# Substitutions in an antibody Fv against tRNA 2-thiouridine synthesizing protein A

The target was tRNA 2-thiouridine synthesizing protein A from the Terrabacteria group.

Target sequence (residues cited without a prefix): MKNKVILVSSDQLGAGDKELGETILETFFTLLKQREEKPVAIFCMNRGVLTMTDESLISVHLRELADQGVPVLACKTCVEYYKIQDQLTSGELSSMNKFIELASKYDILTIS

Starting Fv (heavy chain H: and light chain L:, each numbered sequentially): VH: EVQLVESGGGLVQPGKSLKLSCEASGFFLEFFKMHWVRQAPGRGLESVAYINSRGYRIKYADAVKGRFTVSRDNAKNLLFLQMNILKSEDTAMYYCARLSERSAYWGQGTMVTVSS VL: DIQMTQSPSSLPASLGDRVTINCQASQDIKSYLNWYQQKPGKAPKLLIYYANKLADGVPSRFSGSGSGRDSSFTISSLESEDIGSYYCQQSLGKFFTFGPGTKLEIK

Predicted structure:
Amino acid sequence: MKNKVILVSSDQLGAGDKELGETILETFFTLLKQREEKPVAIFCMNRGVLTMTDESLISVHLRELADQGVPVLACKTCVEYYKIQDQLTSGELSSMNKFIELASKYDILTIS
Amino acid sequence: EVQLVESGGGLVQPGKSLKLSCEASGFFLEFFKMHWVRQAPGRGLESVAYINSRGYRIKYADAVKGRFTVSRDNAKNLLFLQMNILKSEDTAMYYCARLSERSAYWGQGTMVTVSS
Amino acid sequence: DIQMTQSPSSLPASLGDRVTINCQASQDIKSYLNWYQQKPGKAPKLLIYYANKLADGVPSRFSGSGSGRDSSFTISSLESEDIGSYYCQQSLGKFFTFGPGTKLEIK
């Protein structure tokens, strides 16, 4: 994990049953926060930005990862589209340019 | 701006049914969990129902389980509360609310009175 | 469900007083606690979120503290516009629950 950026492009892990997809995404982050080795950053875009709000089961785990020092970054355009600027429980706004910068230095693990 | 407008309240007899509606504007309902909260005259706030943004996670207060059903029509920005087998203790102002950790938006409420 | 209690249920106070309201949860809710003010005939207004953070536009005389099961809400110097009912609300679960309320009155 130490050389990876996690791209969260969905509020589910996998296309399919919505409740299952949210549950296994929560499991992924629950296990990730327990590992000693952390990713370089977590970057959220598209529906993935909803995981940074308390509408999603995942937001508690992202807050804990942020508290452990993992940068949690949100695509500003996506946050504005969903109108959730005042709903983010953790993390900070970022840009596509920042994502490209990260992608040029680190491996991307995509959750879609 | 975010607006929530409840409708469908009124005077009903015990044992009858009533359906409340809430119209949302200024945001896309399909991205937000929603709540129904009631307040009996002179009493405190009581959460009645919760429904997540896509409608697959739902919770009710114990006092209304089996009698009330929350639902949503995201394409029309509508939230509903179907209230069956109404009792006098259901008499309250019913609020539609978008509640989160960091913000809260409430409608003006719709009054439901259950009386013989 | 997470049950919430508040004390006191009624609180007479004088202008300029420091006012404190206590809230207890039936289980550990960490810092997932909000405080609301409700004036007669109005919908509730969010004052404090995540135990101690001020909502937008809320005066700094309002504050909150606590974590775990016990939380408190303080008005440092009571003003006449602060009359109303105050509710704590846990925000940990998907089904939010409220305390029974504290009625703040000018004596």
């Amino acid at each position: 994990m130490k050389n990876k950026v996690i791209l969260v492009s969905s509020d589910q892990l996998g296309a399919g049953d919505k409740e299952l997809g949210e549950t296994i995404l929560e499991t992924f982050f629950t296990l990730l926060k327990q590992r000693e080795e952390k990713p370089v950053a977590i970057f959220c875009m598209n529906r993935g930005v909803l995981t940074m709000t308390d509408e999603s089961l995942i937001s508690v785990h992202l807050r804990e990862l942020a508290d452990q020092g993992v940068p949690v970054l949100a695509c500003k355009t996506c946050v504005e589209y969903y109108k959730i600027q005042d709903q983010l429980t953790s993390g900070e706004l970022s840009s596509m340019n920042k994502f490209i910068e990260l992608a040029s230095k680190y491996d991307i693990l995509t959750i879609s | 701006e975010v607006q929530l407008v409840e409708s469908g309240g009124g005077l009903v007899q015990p044992g009858k049914s009533l359906k409340l509606s809430c119209e949302a504007s200024g945001f896309f309902l399909e991205f937000f969990k929603m709540h129904w909260v009631r307040q009996a005259p002179g009493r405190g706030l009581e959460s009645v129902a919760y429904i997540n943004s896509r409608g697959y996670r739902i919770k009710y207060a114990d006092a209304v389980k089996g009698r009330f059903t929350v639902s949503r029509d995201n394409a029309k920005n509508l939230l509903f509360l179907q209230m069956n087998i109404l009792k006098s203790e259901d008499t309250a102002m019913y609020y539609c609310a978008r509640l989160s950790e960091r913000s809260a938006y409430w409608g003006q409420g719709t009054m439901v009175t259950v009386s013989s | 469900d997470i049950q919430m209690t508040q004390s006191p249920s009624s609180l007479p106070a004088s202008l300029g007083d420091r006012v404190t309201i206590n809230c207890q949860a039936s289980q550990d809710i960490k810092s997932y606690l909000n405080w609301y003010q409700q004036k007669p005939g109005k919908a509730p207004k969010l004052l404090i979120y995540y135990a101690n953070k001020l909502a937008d536009g809320v005066p700094s005389r309002f504050s909150g503290s606590g974590s775990g099961r016990d939380s408190s809400f303080t008005i440092s110097s009571l003003e006449s516009e602060d009359i109303g009912s105050y509710y704590c609300q846990q925000s940990l679960g998907k089904f939010f629950t409220f305390g029974p309320g504290t009625k703040l009155e000018i004596k």

All structures and binding effects described here came from computational prediction, not from experiment.

Variant 1. H:F28W changed a CDR-H1 residue that grazed Y81, while H:S100L and H:E101A changed CDR-H3. H:S100 had hydrogen-bonded to Q87, and H:E101 had formed a salt bridge with R63, touched T89 and held D54 through its backbone. With these installed, the Fv was predicted to be a far inferior binder to the template, the best design so far and at this point the starting Fv. No reliable pose emerged. Losing the polar CDR-H3 side chains was a plausible cause, though no substitution was tested separately.

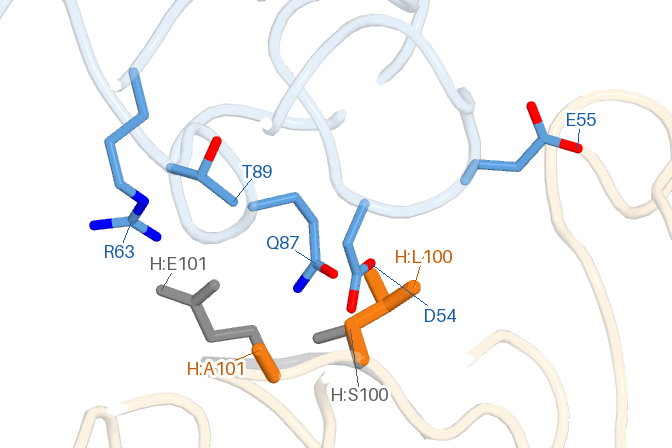
H:E101A and H:S100L laid onto the template's pose near D54, R63 and Q87, with old side chains gray, new ones orange and target residues blue. The close-ups each come from a single predicted structure, whose polar contacts are dashed; the text counts only contacts that most of the models share.

Variant 2. H:Y56E replaced a CDR-H2 tyrosine that lay against K18 and E19 and hydrogen-bonded to E22, all on a target helix. Compared with the template, it produced much looser predicted binding. The model could not place the Fv with confidence. Glutamate probably failed because it gave up the ring's broad contact and brought negative charge next to E19 and E22.

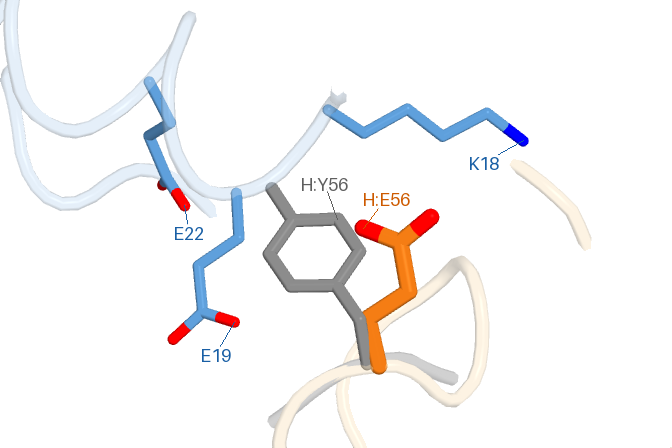
H:Y56E laid onto the template's pose beside K18, E19 and E22.

Variant 3. H:G26Y and H:F31D in CDR-H1 were combined with H:R98F in CDR-H3. H:F31 had rested against Y81 and Y82, whereas H:G26 only brushed K83 and H:R98 only brushed D86 and Q87. The Fv bearing them was predicted to stick far worse than the template. Its pose was uncertain. Aspartate would be a poor partner for the target's tyrosine rings, but the other changes could also have distorted their loops.

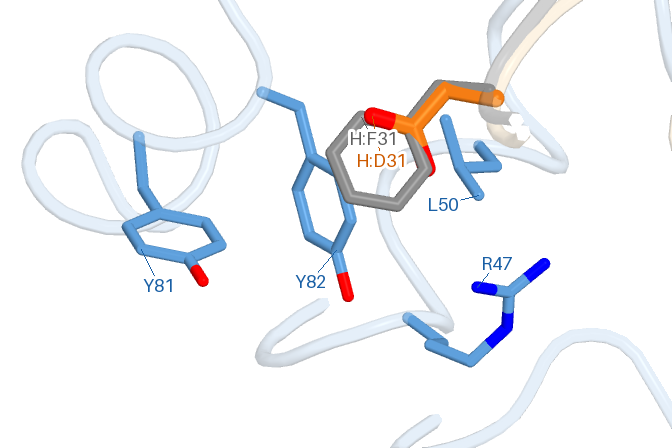
H:F31D laid onto the template's pose near Y81 and Y82.

Variant 4. H:R54K in CDR-H2 was paired with L:K94L in CDR-L3. H:R54 had formed a salt bridge with D11 while pressing against the like-charged K18 and R47; L:K94 had touched L57 and hydrogen-bonded to the D54 backbone. The pair had essentially no effect on predicted binding, and the template stayed. H:K54 kept the salt bridge and remained close to R47. L:L94 kept the L57 contact without the hydrogen bond, and H:K33 gained a backbone hydrogen bond to E55. The trade appeared roughly even.

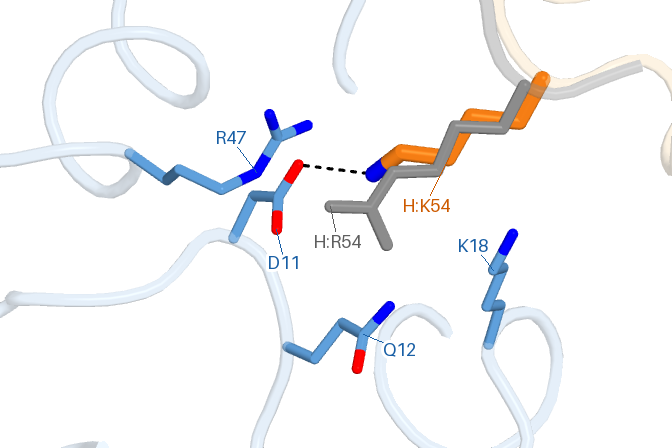
H:R54K among D11, Q12, K18 and R47.

Variant 5. H:R54Y and L:K94R revisited the arginine beside D11, K18 and R47 and the lysine beside D54 and L57. They came with L:F96W, at a CDR-L3 residue that scarcely reached D54. This variant was predicted to bind the target better and became the template. H:Y54 hydrogen-bonded to D11, Q12 and R47 and lay against K18. L:R94 kept the L57 contact and formed salt bridges with E22 and E26, while the larger L:W96 settled against D54. Relief of charge repulsion, new charge pairing and closer packing could each have contributed.

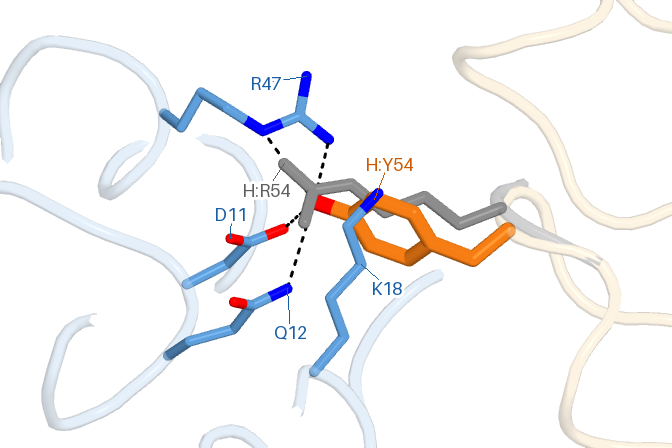
H:R54Y among D11, Q12, K18 and R47.

Variant 6. L:Y32W replaced a CDR-L1 tyrosine that touched V60 and hydrogen-bonded to R63, and L:R94L replaced the arginine paired with E22 and E26. With both installed, the Fv was expected to be a far inferior binder. No dependable pose was found. Leucine at L:94 had been tolerated in variant 4, so the cost probably lay in losing the newer salt bridges, in the bulkier ring lacking a hydroxyl at L:32, or in both.

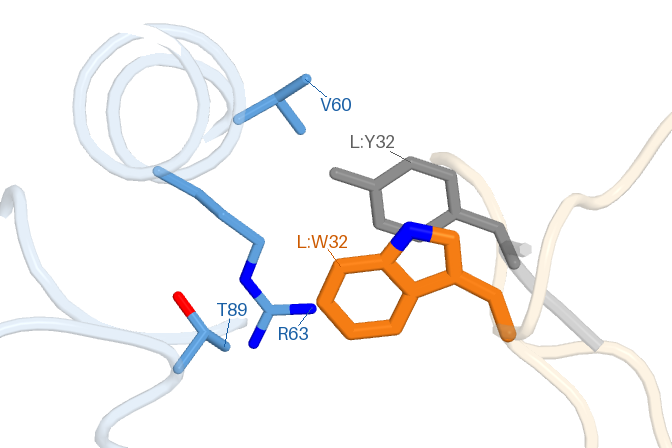
L:Y32W near V60, R63 and T89.

Variant 7. H:F31M, H:R57F and L:Y32R were made together. H:F31 had touched Y82; H:R57, in CDR-H2, had formed salt bridges with E19 and E22 and a hydrogen bond with T23; L:Y32 had contacted V60 and R63. Relative to the template, the set produced much looser computed binding. The Fv's placement was unresolved. Removing a positive charge from the acidic helix and adding one beside R63 were both likely liabilities.

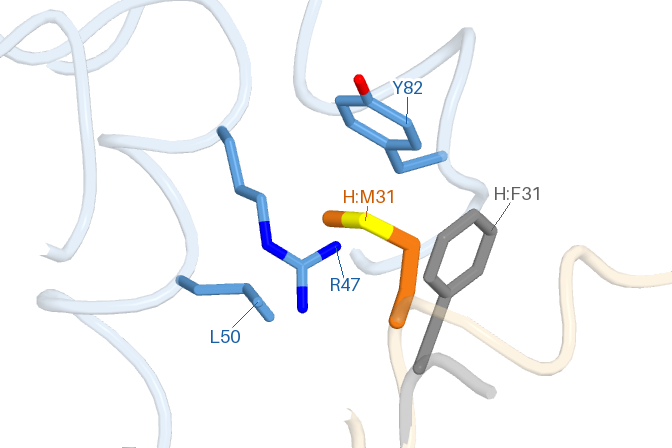
H:F31M near R47, L50 and Y82.

Variant 8. H:F31Y added a hydroxyl to the ring that rested against Y82. The Fv bearing it was predicted to stick better than the template, which it replaced. H:Y31 kept the Y82 contact without gaining a hydrogen bond, and H:R57 lost some packing against E22. The gain belonged to this substitution alone, but the contacts did not explain it.

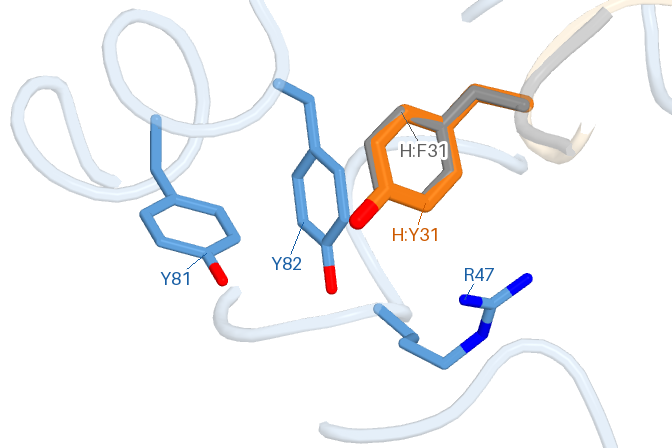
H:F31Y near R47, Y81 and Y82.

Variant 9. H:Y54R and L:W96F restored starting residues, and H:E101R reversed a charge. H:Y54 had hydrogen-bonded to D11 and R47, L:W96 had lain against D54, and H:E101 had paired with R63. The combination greatly weakened predicted binding. H:R54 regained the D11 salt bridge but again sat close to K18 and R47, and L:F96 hardly reached D54. H:R101 kept its backbone bond to D54 and hydrogen-bonded to S59, but lost the R63 salt bridge. Poorer charge matching probably outweighed the new contacts.

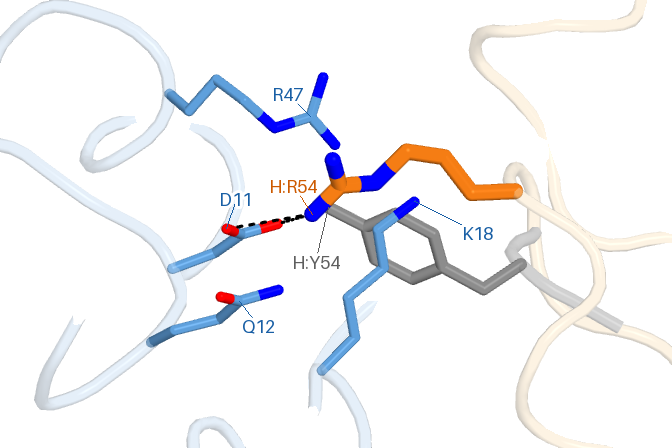
H:Y54R among D11, Q12, K18 and R47.

Variant 10. H:S53T and H:Y56L both altered CDR-H2, where H:S53 had hydrogen-bonded to E55 through backbone and side chain, and H:Y56 had covered K18, E19 and E22. This variant was computed to bind far worse. The pose shifted: H:T53 made no lasting contact, H:L56 only skimmed K18, and H:Y54 lost D11. New contacts elsewhere, including H:Y50 with E55, did not compensate. The loop seemed to need the small serine, the tyrosine ring or both to seat itself.

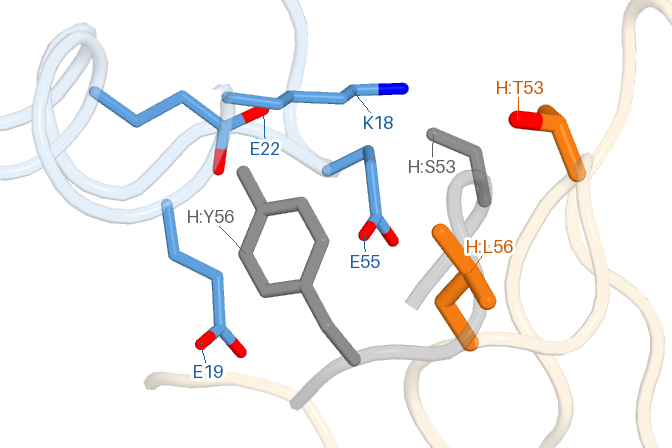
H:Y56L and H:S53T near K18, E19, E22 and E55.

Variant 11. H:E101D shortened the acid paired with R63, and L:G93L enlarged a CDR-L3 glycine in marginal contact with L57. With these installed, the Fv was predicted to be a much poorer binder. It had no trustworthy pose. Aspartate may have been too short to reach R63, or leucine may have crowded a loop that relied on glycine's flexibility.

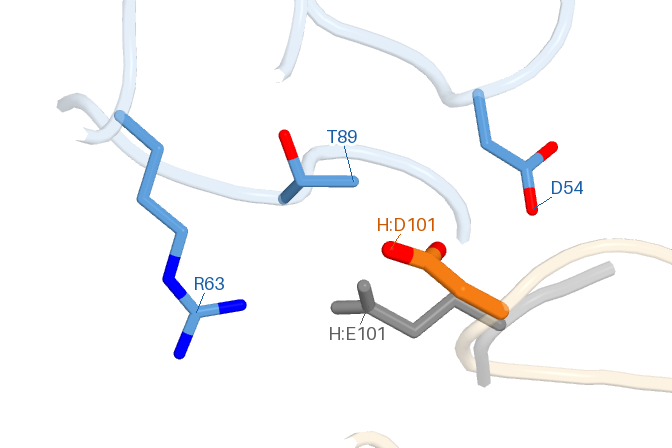
H:E101D near D54, R63 and T89.

Variant 12. H:Y31F and L:R94K returned to the starting residues, alongside H:Y56R. H:Y31 had touched Y82, L:R94 had paired with E22 and E26, and H:Y56 had lain along K18, E19 and E22. Against the template, they produced far looser predicted binding. The model settled on no clear pose. Reversing H:F31Y probably cost something, and arginine at H:56 may have been repelled by K18 despite the nearby glutamates.

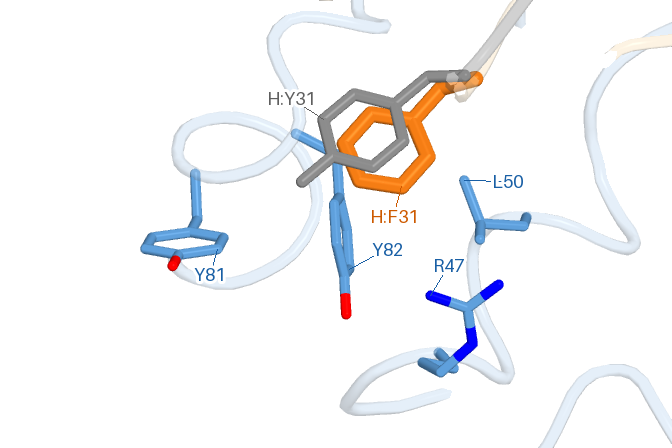
H:Y31F near R47, Y81 and Y82.

Variant 13. H:Y54I removed the tyrosine bonded to D11 and R47, and H:L99Y enlarged a CDR-H3 residue at the fringe of D54. The Fv bearing them was expected to stick far worse than the template. It could not be docked reliably. Isoleucine's side chain could not replace those hydrogen bonds, although crowding by H:Y99 was also possible.

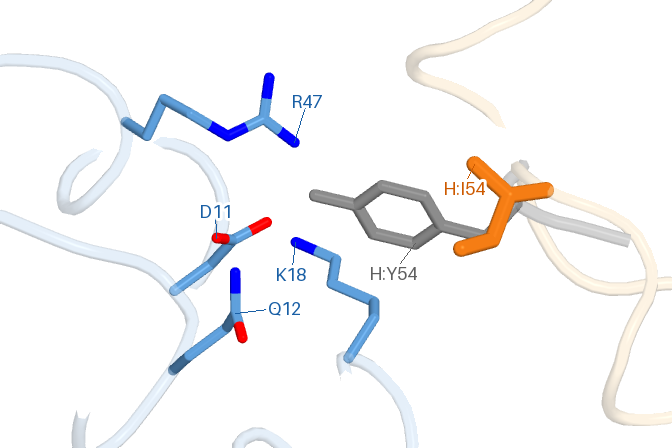
H:Y54I among D11, Q12, K18 and R47.

Variant 14. H:S53D replaced the serine bonded to E55, and H:R57H replaced the arginine that engaged E22 and T23. Together they sharply weakened predicted binding. The pose was indeterminate. Both plausibly worsened the charge match, since aspartate would face the acidic E55, and the shorter, mostly neutral histidine would pair poorly with E22.

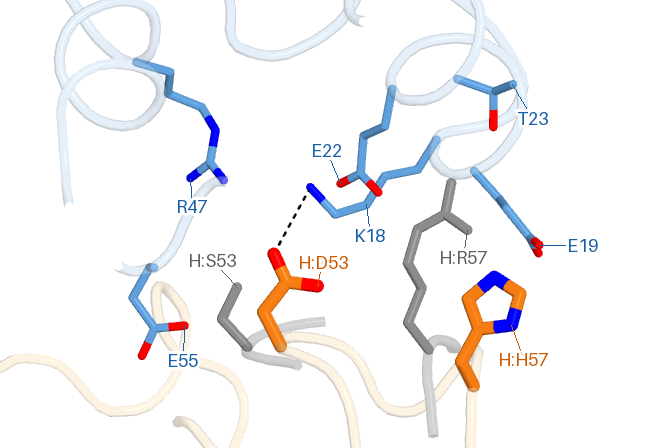
H:R57H and H:S53D near E19, E22, T23 and E55.

Variant 15. H:Y54R was combined with L:Y50D in CDR-L2 and L:G93M. H:Y54 had contacted D11, K18 and R47, L:Y50 had rested against R63, and L:G93 had grazed L57. This variant was predicted to bind the target far worse. No convincing pose resulted. Arginine presumably brought back the repulsion at H:54, and an acid offered to R63 did not rescue the set.

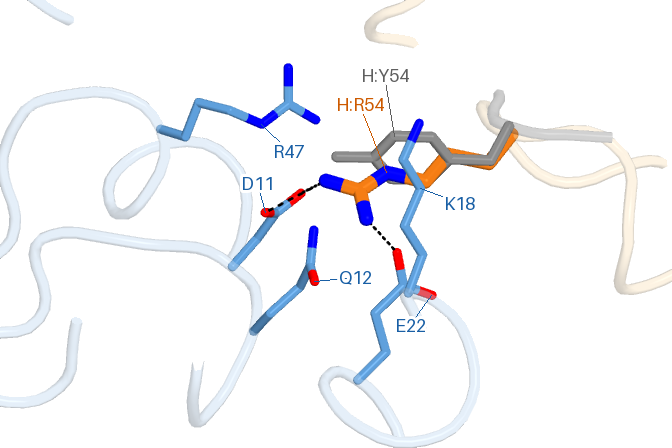
H:Y54R near D11, K18 and R47.

Variant 16. H:Y54I, H:Y56N and L:Y50N replaced tyrosines that had lain against the D11 and R47 site, the K18 to E22 stretch, and R63, respectively. With these installed, the Fv was modelled as a far inferior binder. Its position remained uncertain. The smaller side chains probably gave up too much contact surface, though their separate shares were unknown.

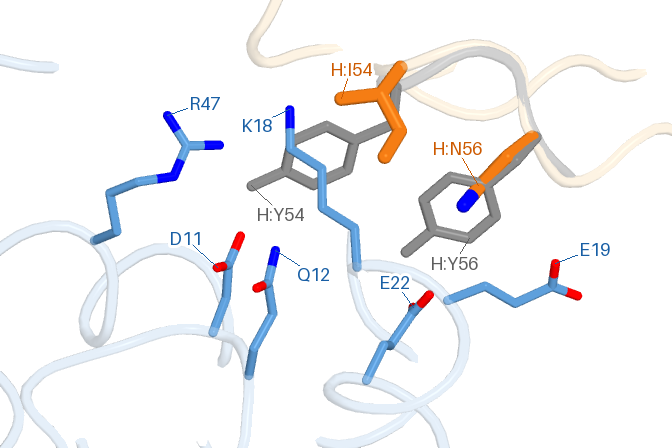
H:Y54I and H:Y56N laid onto the template's pose near D11, K18, E22 and R47.

Variant 17. H:F28N and H:F32M changed CDR-H1, where H:F28 had no persistent target contact and H:F32 touched I84. Compared with the template, they produced tighter predicted binding and were carried forward. H:N28 stayed clear of the target, H:M32 lay against Q87 instead of I84, and H:S103 lost its hydrogen bond to Q87. Flexible methionine may have fitted this target loop better, but the contacts gave no clear explanation and neither change was isolated.

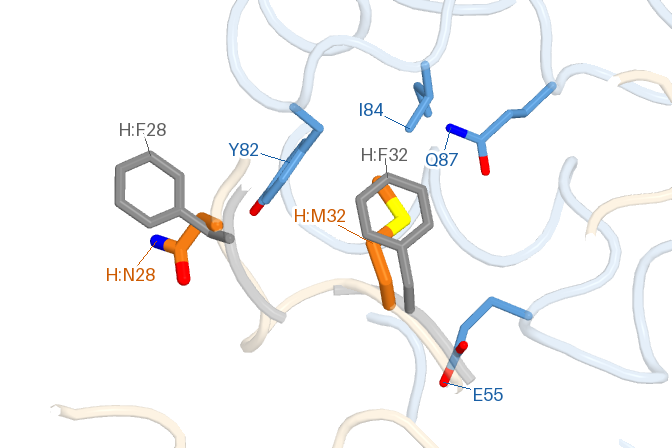
H:F32M and H:F28N, with Y82, I84 and Q87.

Variant 18. H:Y54D replaced the tyrosine bonded to D11, Q12 and R47, and H:S103V changed a CDR-H3 serine that no longer held the target. The Fv bearing both was predicted to stick far worse than the template. No pose was well supported. Although aspartate could attract K18 and R47, it probably repelled D11 and lacked tyrosine's reach; an effect of valine on the loop could not be excluded.

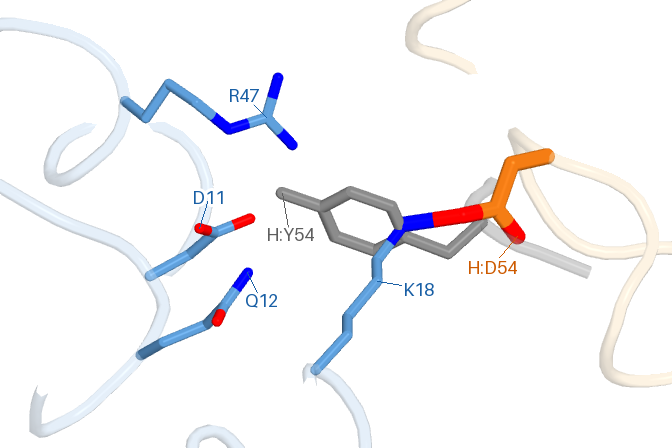
H:Y54D among D11, Q12, K18 and R47.

The best design was variant 17, carrying H:F28N, H:F31Y, H:F32M, H:R54Y, L:K94R and L:F96W. It had a confidently modelled interface and was predicted to bind far better than the starting Fv.

Final sequence: VH: EVQLVESGGGLVQPGKSLKLSCEASGFNLEYMKMHWVRQAPGRGLESVAYINSYGYRIKYADAVKGRFTVSRDNAKNLLFLQMNILKSEDTAMYYCARLSERSAYWGQGTMVTVSS VL: DIQMTQSPSSLPASLGDRVTINCQASQDIKSYLNWYQQKPGKAPKLLIYYANKLADGVPSRFSGSGSGRDSSFTISSLESEDIGSYYCQQSLGRFWTFGPGTKLEIK

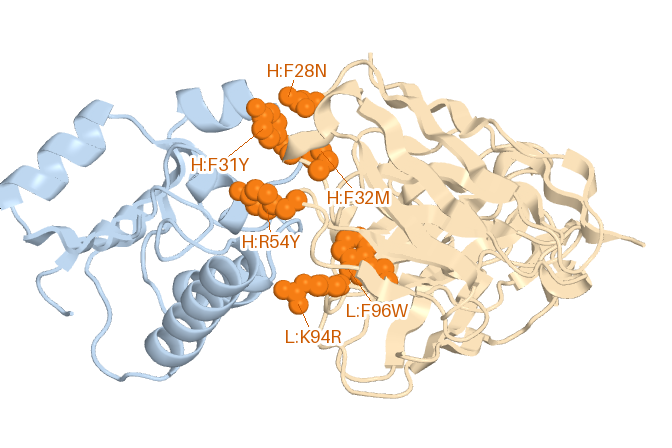
The whole final complex, with the target pale blue, the binder pale orange and side chains that differ from the start as orange spheres.

The predictions favored tyrosine where the target mixed positive and negative charges: at H:54, against D11, Q12, K18 and R47, and at H:56, along K18, E19 and E22. They favored positive side chains where acids dominated, with H:R57 at E19 and E22, L:R94 at E22 and E26, H:K33 at D54 and L:K30 at E64. Around R63, the best design kept the full-length acid H:E101, together with L:Y32 and L:Y50. The small H:S53 held E55, L:W96 lay against D54, H:Y31 met Y81 and Y82, and H:M32, H:S100 and H:R102 engaged the loop around Q87.

The predictions disfavored charged or aliphatic replacements for the CDR-H2 tyrosines, larger or acidic residues at H:53, loss of charge at H:57, changes to H:E101 and bulk at L:G93. Only the preferences for tyrosine over phenylalanine at H:31 and over glutamate at H:56 rested on single substitutions; the others were inferred from combined changes and modelled contacts.